# Designing a nanobody against a 14-3-3 domain-containing protein

Our target is a 14-3-3 domain-containing protein from Rodentia.

Target sequence: MEKTELIQKAKLAEQAERYDDMATCMKAVTEQGAELSNEERNLLSVAYKNVPGGSSRASSRKPTPPTRSCS

Starting nanobody, numbered sequentially along the chain: QVQLVESGGGLVQAGGSLRLSCAASERLSSLIFMGWFRQAPGKEREFVAAIDLVLDDTDYADSVKGRFTISRDNNKNTISLQMNSLKPEDTAVYYCAATKIYYDEPRVESFDHWGQGTQVTVSS

Structure prediction before any mutation:
């Protein structure tokens, strides 16, 4: 998936307060290997700070089955 | 290409302390994780400590928890490892490592930028 599309999906997930989906999108952005812009880094930070039970390296559990928004 | 340079290694008596530093050639804000690994003679390289540079979270190997502290200095583009209550089994070459990729649970394979290492020797 193109980086631009991943960012768009991350922003939609943020608006929907689906932060686990947002984090999945932003993880995929980092896996493309390019340096993150300031905006992209902020999106990554927001996503992971808001994932329930999972701002650390411990795995998080999704609170409900999500609609897949990334990958 | 990120370059990492370790410093601060040396010889120290058991129970002593050392502080390692790792200077990055780029802003820490361009990196996702940095950390420390170590390798003793005849052993595989093992995880010591890591810092999530986005969330400012830290993680440690069980063998060093409570004794070692990883920290960052954004102005100097460095991370540090404060090593207290050193034991002879802490003797190893310590490597600084970094990655620009997010991993849920970073391991040695997760890091793609490495320093040359600094020797830490703890005498019994």
């Amino acid at each position: 998936m193109e980086k631009t599309e991943l960012i768009q999906k991350a922003k939609l997930a943020e608006q929907a307060e689906r932060y686990d989906d947002m984090a999945t999108c932003m993880k995929a952005v980092t896996e493309q290997g390019a340096e993150l812009s300031n905006e992209e880094r902020n999106l990554l930070s927001v996503a992971y700070k808001n994932v329930p039970g999972g701002s650390s390296r411990a795995s998080s559990r999704k609170p409900t089955p999500p609609t897949r928004s990334c990958s | 290409q990120v370059q990492l340079v370790e410093s601060g290694g040396g010889l120290v008596q058991a129970g002593g302390s050392l502080r390692l530093s790792c200077a990055a050639s780029e802003r820490l804000s361009s990196l996702i994780f940095m950390g420390w690994f170590r390798q003793a003679p005849g052993k595989e390289r093992e995880f010591v400590a890591a810092i999530d540079l986005v969330l400012d979270d830290t993680d440690y190997a069980d063998s060093v928890k409570g004794r070692f502290t990883i920290s960052r200095d954004n102005n100097k583009n460095t991370i540090s490892l404060q090593m207290n209550s050193l034991k002879p089994e802490d003797t190893a070459v310590y490597y600084c490592a970094a990655t620009k990729i997010y991993y849920d649970e970073p391991r040695v394979e997760s890091f793609d930028h490495w320093g040359q290492g600094t020797q830490v020797t703890v005498s019994s």

Nothing here is measured in a lab: every structure and every outcome is a computed prediction.

## Round 1: K to R at position 100

We begin in the binder's CDR3 loop, with K to R at position 100. The starting design has no reliable placement on the target, so we cannot say what K100 touches.

The new binder is predicted to be tighter, and we keep the substitution. R100 grazes the target's T30, G33 and E35. Arginine spreads its positive charge over a broad, flat group, which may suit acidic E35, though such light contacts explain little.

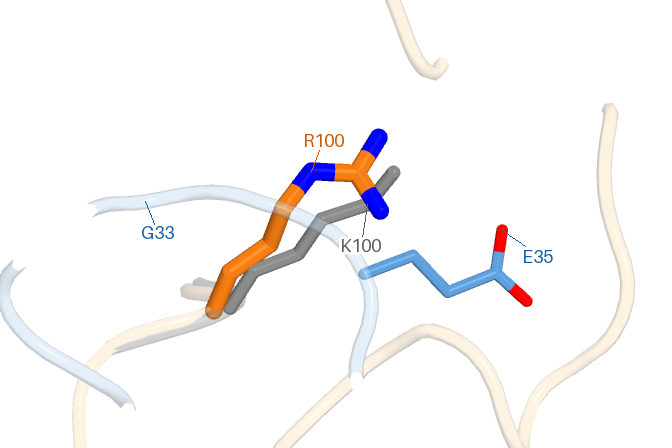
Here is K to R at position 100, with the old side chain gray, the new one orange and the target's G33 and E35 blue. These views use one predicted model apiece and draw its polar contacts as dashes; the text counts only contacts that most of the models share.

## Round 2: Y to N at position 102

Next comes Y to N at position 102, also in CDR3. The tyrosine rests against the target's T30, L44 and Y48, all in helices, and makes a backbone hydrogen bond to T30.

In the prediction, this falls far short of the best design so far, and Y102 stays. The binder no longer docks convincingly. Small, polar asparagine probably cannot cover the surface that the ring covers.

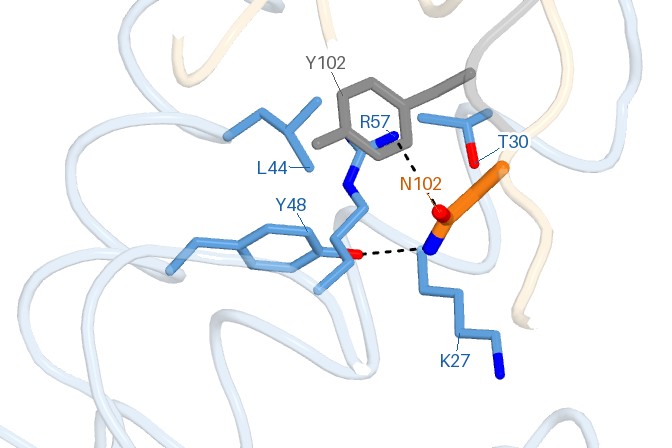
We see Y to N at position 102 with the target's K27, T30, L44, Y48 and R57.

## Round 3: I to F at position 32

Over in CDR1, we try I to F at position 32. The isoleucine just brushes the target's L36, R41 and L44.

If phenylalanine goes in, binding is expected to weaken greatly, so we keep I32. No dependable pose emerges. Both residues are hydrophobic, so the trouble may be the ring's size and shape.

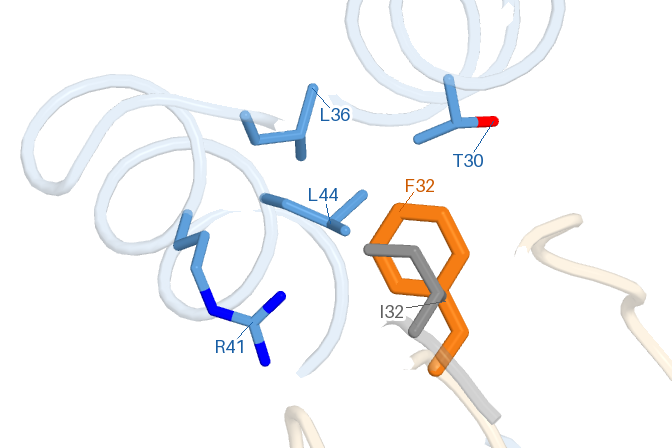
This is I to F at position 32 with the target's T30, L36, R41 and L44.

## Round 4: Y to S at position 102

Now take Y to S at position 102. Remember that the tyrosine lies against the target's T30, L44 and Y48, with a backbone hydrogen bond to T30.

The modelled binder is much looser, and we set it aside. Its placement becomes uncertain. Serine offers a hydroxyl but little reach or surface, which presumably makes it a poor stand-in.

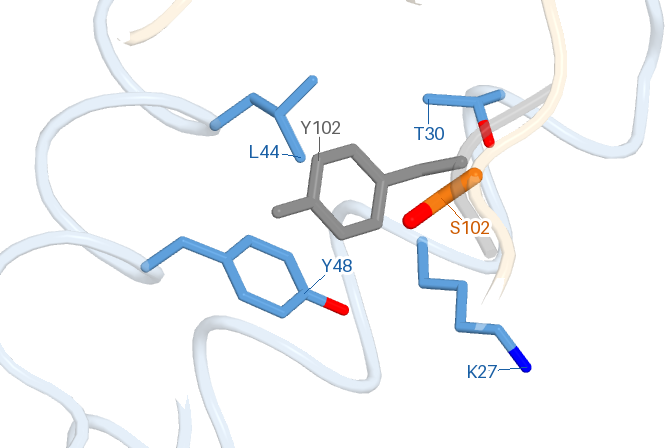
Y to S at position 102 is laid onto the earlier design's pose, beside the target's K27, T30, L44 and Y48.

## Round 5: Y to F at position 102

What about Y to F at position 102? This removes the hydroxyl from the ring that meets the target's T30, L44 and Y48.

It is predicted to underperform the best design so far by a wide margin, so tyrosine remains. Again we get no trustworthy pose, suggesting that a ring alone is insufficient. The contacts don't explain why, since the hydrogen bond to T30 is a backbone one.

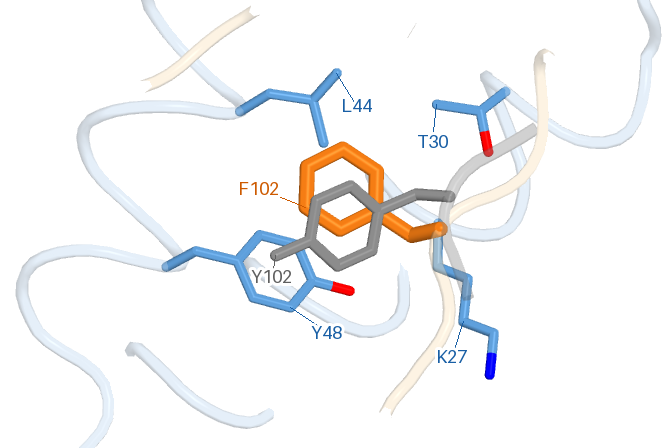
Here Y to F at position 102 appears with the target's K27, T30, L44 and Y48.

## Round 6: L to I at position 55

We move to CDR2 for L to I at position 55. The leucine sits against the target's S45, Y48 and K49.

With isoleucine introduced, predicted binding improves greatly, and we carry I55 forward alongside R100. It leans on the target's Y48 and K49. Isoleucine branches closer to the backbone, which may steady the loop or fit this helix better. No new contact accounts for the gain.

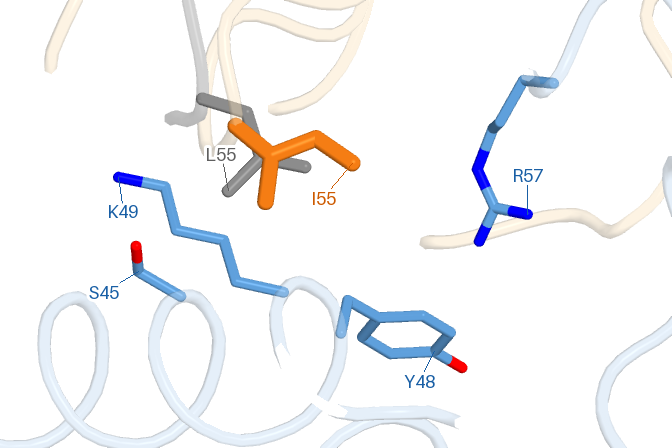
We see L to I at position 55 with the target's S45, Y48, K49 and R57.

## Round 7: S to V at position 30

Back in CDR1, we have S to V at position 30. The serine lies against E35, in a loop of the target.

The binder is computed to be looser, so S30 stays. Valine still meets E35, but the pose moves. A hydrophobic side chain may be a poorer neighbour for that charged residue.

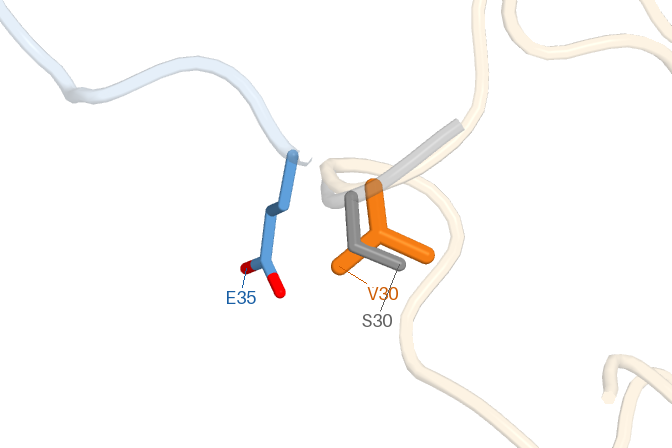
This is S to V at position 30 beside the target's E35.

## Round 8: F to W at position 33

Staying in CDR1, consider F to W at position 33. The phenylalanine makes only glancing contact with the target's R61.

The prediction puts this far behind the best design so far, and we retain F33. Tryptophan settles against the target's R57, which also gains a salt bridge with the binder's D57. Those contacts look attractive and don't explain the loss; perhaps the larger ring strains the surrounding loops.

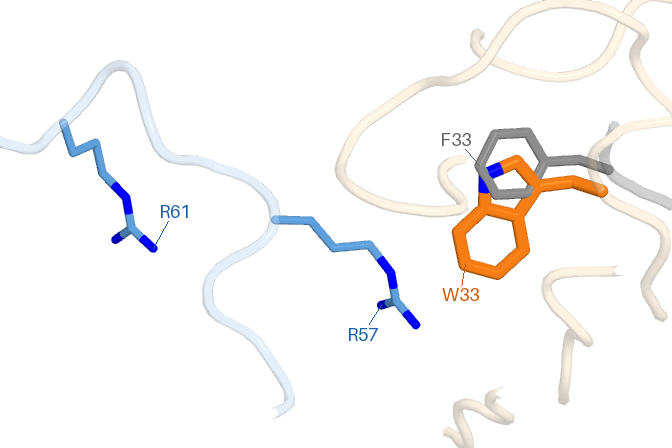
Here is F to W at position 33 with the target's R57 and R61.

## Round 9: S to K at position 30

Next is S to K at position 30, replacing the serine that contacts the target's E35.

If lysine goes in, binding is expected to stay about the same, and we continue with serine. K30 keeps the contact and adds a salt bridge to E35, while the binder shifts. The attraction may only repay the cost of shedding water and restraining a flexible side chain.

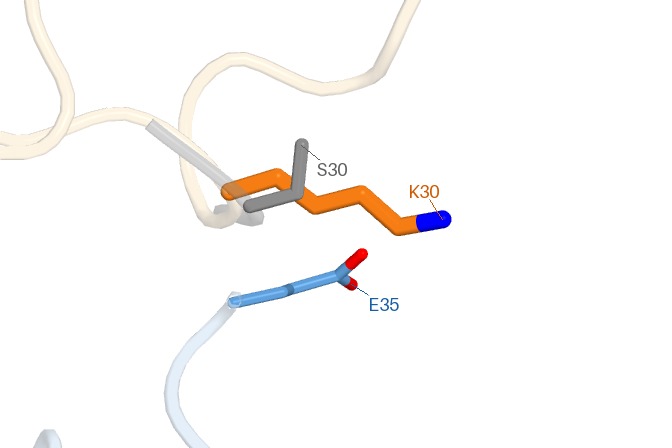
We see S to K at position 30 beside the target's E35.

## Round 10: R to N at position 100

We return to CDR3 with R to N at position 100. The arginine now skims the target's T30, G33, A34 and E35.

This binder is predicted to be far looser, so R100 stays. Asparagine brushes only T30, while the binder's D57 picks up contact with the target's S56. Arginine's reach and charged head seem to matter more than its faint contacts suggest.

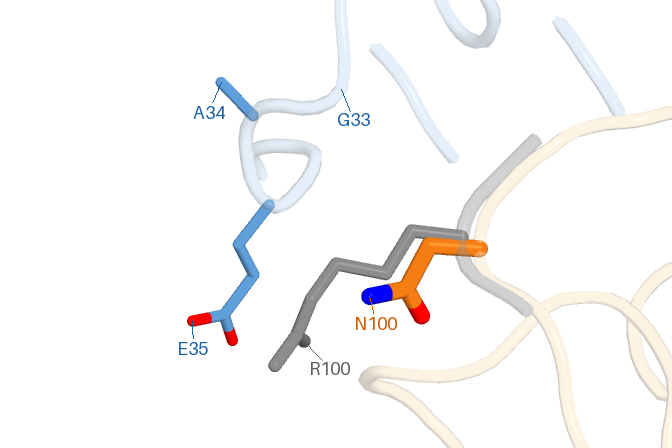
This is R to N at position 100 with the target's G33, A34 and E35.

## Round 11: Y to L at position 102

Now we try Y to L at position 102. The tyrosine still covers the target's T30, L44 and Y48 and makes its backbone hydrogen bond to T30.

As modelled, this greatly underperforms the best design so far, and we drop it. Leucine keeps the backbone bond and contacts K27, T30 and Y48, but loses L44. The binder's R72 also no longer sits close to the target's similarly charged R41, yet that brings no rescue. Leucine probably cannot reproduce tyrosine's combination of flat ring and polar tip.

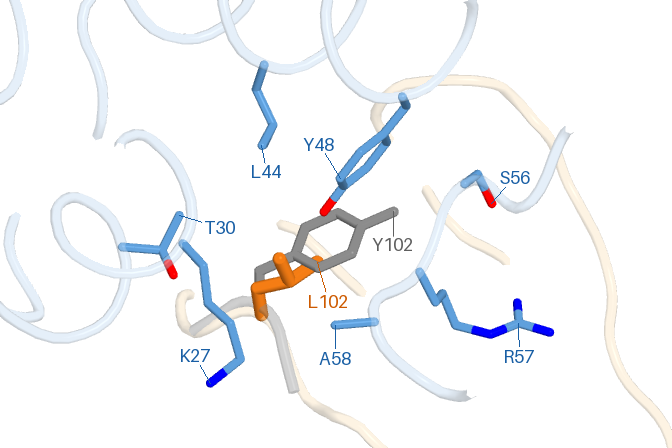
Y to L at position 102 appears among target residues including K27, T30, L44 and Y48.

## Round 12: L to T at position 28

In CDR1 again, we make L to T at position 28. The leucine only just reaches the target's R41.

With threonine in place, computed binding weakens sharply, so we keep L28. The binder finds no reliable placement. So faint a contact hardly explains this; leucine may instead help hold CDR1 in shape.

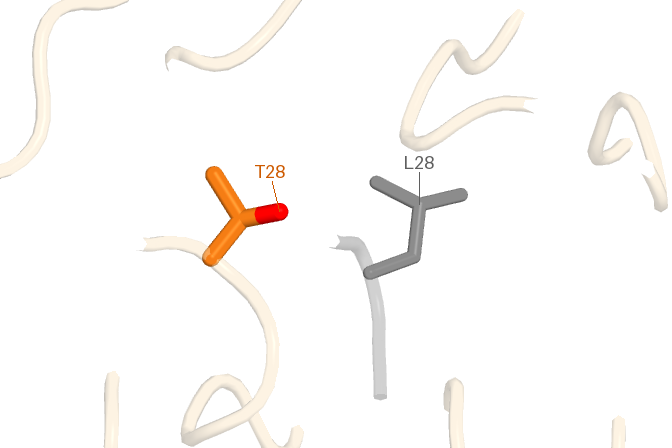
L to T at position 28 is laid onto the earlier design's pose, with no target residue close enough to draw.

## Round 13: I to Y at position 32

Then comes I to Y at position 32. At this stage, the isoleucine lightly touches the target's T30, L36, R41 and L44.

The prediction is a looser binder, and I32 remains. Tyrosine presses against T30, L36 and L44, and the pose changes. The binder's V54 gains a backbone hydrogen bond to the target's S45, while the binder's D104 meets the target's K27 and hydrogen bonds to Y48.

But the binder's I101 loses the target's E31, and Y102 loses its backbone bond to T30. The extra bulk plausibly trades valuable CDR3 contacts for less useful ones.

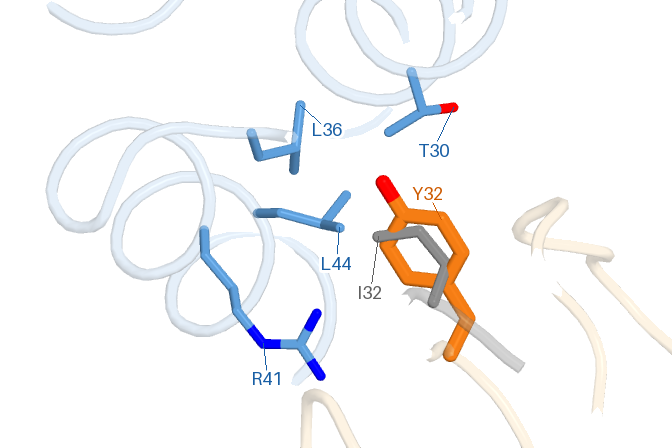
Here is I to Y at position 32 with the target's T30, L36, R41 and L44.

## Round 14: Y to P at position 103

Consider Y to P at position 103, in CDR3. This tyrosine has no consistent contact with the target.

The variant is predicted to outperform the best design so far, so P103 joins R100 and I55. Proline grazes the target's K27, and the pose adjusts. Because its ring restricts the backbone, it may hold CDR3 in a useful shape.

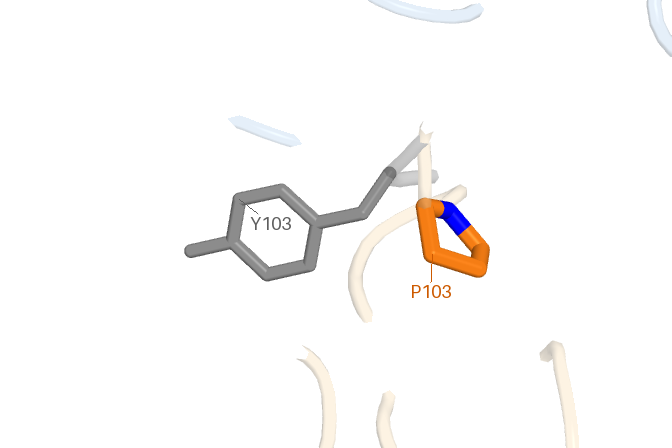
We see Y to P at position 103, with no target residue near enough to draw.

## Round 15: Y to F at position 102

With proline next door, we revisit Y to F at position 102. The tyrosine now rests on the target's K27, T30, L44 and Y48, with backbone hydrogen bonds to K27 and T30.

If phenylalanine is introduced here, binding is expected to weaken greatly, and we keep Y102. The pose again becomes unreliable. The hydroxyl seems to matter in both backgrounds, though the contacts reveal no partner for it.

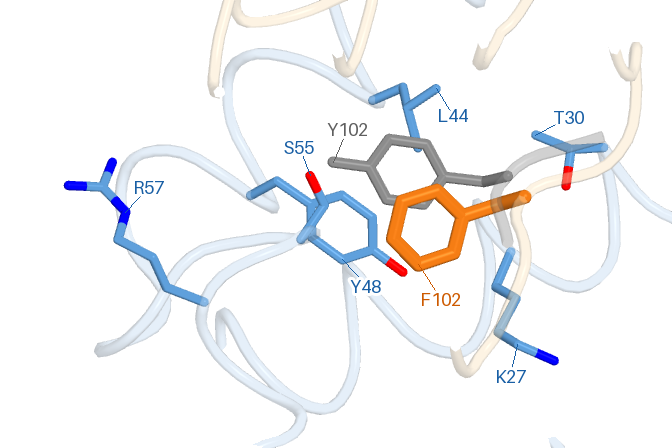
This is Y to F at position 102 with target residues including K27, T30, L44 and Y48.

## Round 16: P to D at position 103

Now take P to D at position 103. The proline makes light contact with the target's K27.

The modelled binder is far looser, so P103 stays. Aspartate could in principle pair with that lysine, but no convincing pose appears. Losing proline's restraint, or adding negative charge beside the binder's D104, may unsettle the loop.

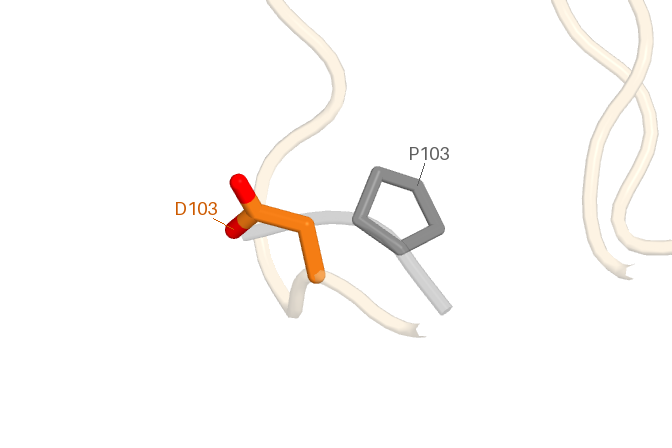
Here is P to D at position 103, with no target residue within drawing range.

## What this target wants from a binder

The best design overall comes from round 14 and combines K to R at position 100, L to I at position 55 and Y to P at position 103. It is predicted to bind far better than the start, with a confidently modelled interface.

Final sequence: QVQLVESGGGLVQAGGSLRLSCAASERLSSLIFMGWFRQAPGKEREFVAAIDLVIDDTDYADSVKGRFTISRDNNKNTISLQMNSLKPEDTAVYYCAATRIYPDEPRVESFDHWGQGTQVTVSS

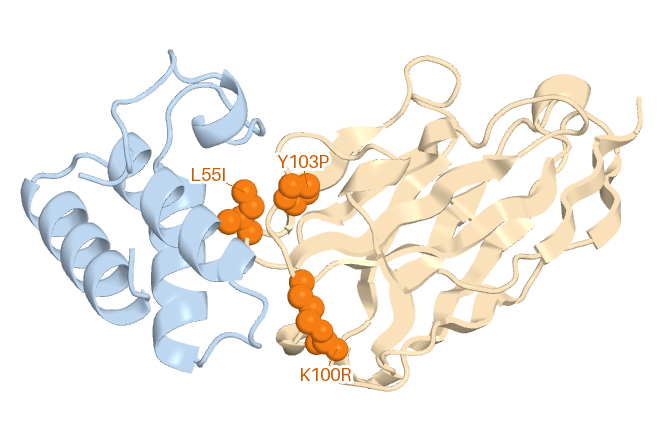
The whole final complex shows the target in pale blue, the binder in pale orange and the changed side chains as orange spheres.

So what carries this interface? In CDR3, Y102 lies across the target's K27, T30, L44 and Y48, while I101 meets E31 and D104 forms a salt bridge with K27. In CDR2, V54 and I55 together cover the target's L44, S45, Y48 and K49. The binder's S29, L31 and L53 make backbone hydrogen bonds to the target's R41. The binder's framework R72 sits near that same positive charge, a possible liability that no round substitutes.

The predictions favor tyrosine at binder position 102, with both ring and hydroxyl, and hydrophobic isoleucine over leucine at 55. They also favor long, positive arginine at 100 and rigid proline at 103, although both touch the target only lightly. At 30, facing the target's E35, polar serine and lysine do about equally well.

They disfavor aromatic bulk at 32, tryptophan at 33, valine at 30, threonine at 28 and aspartate at 103. And they caution us against judging by added contacts: here, even a new salt bridge can come with unchanged or much weaker predicted binding.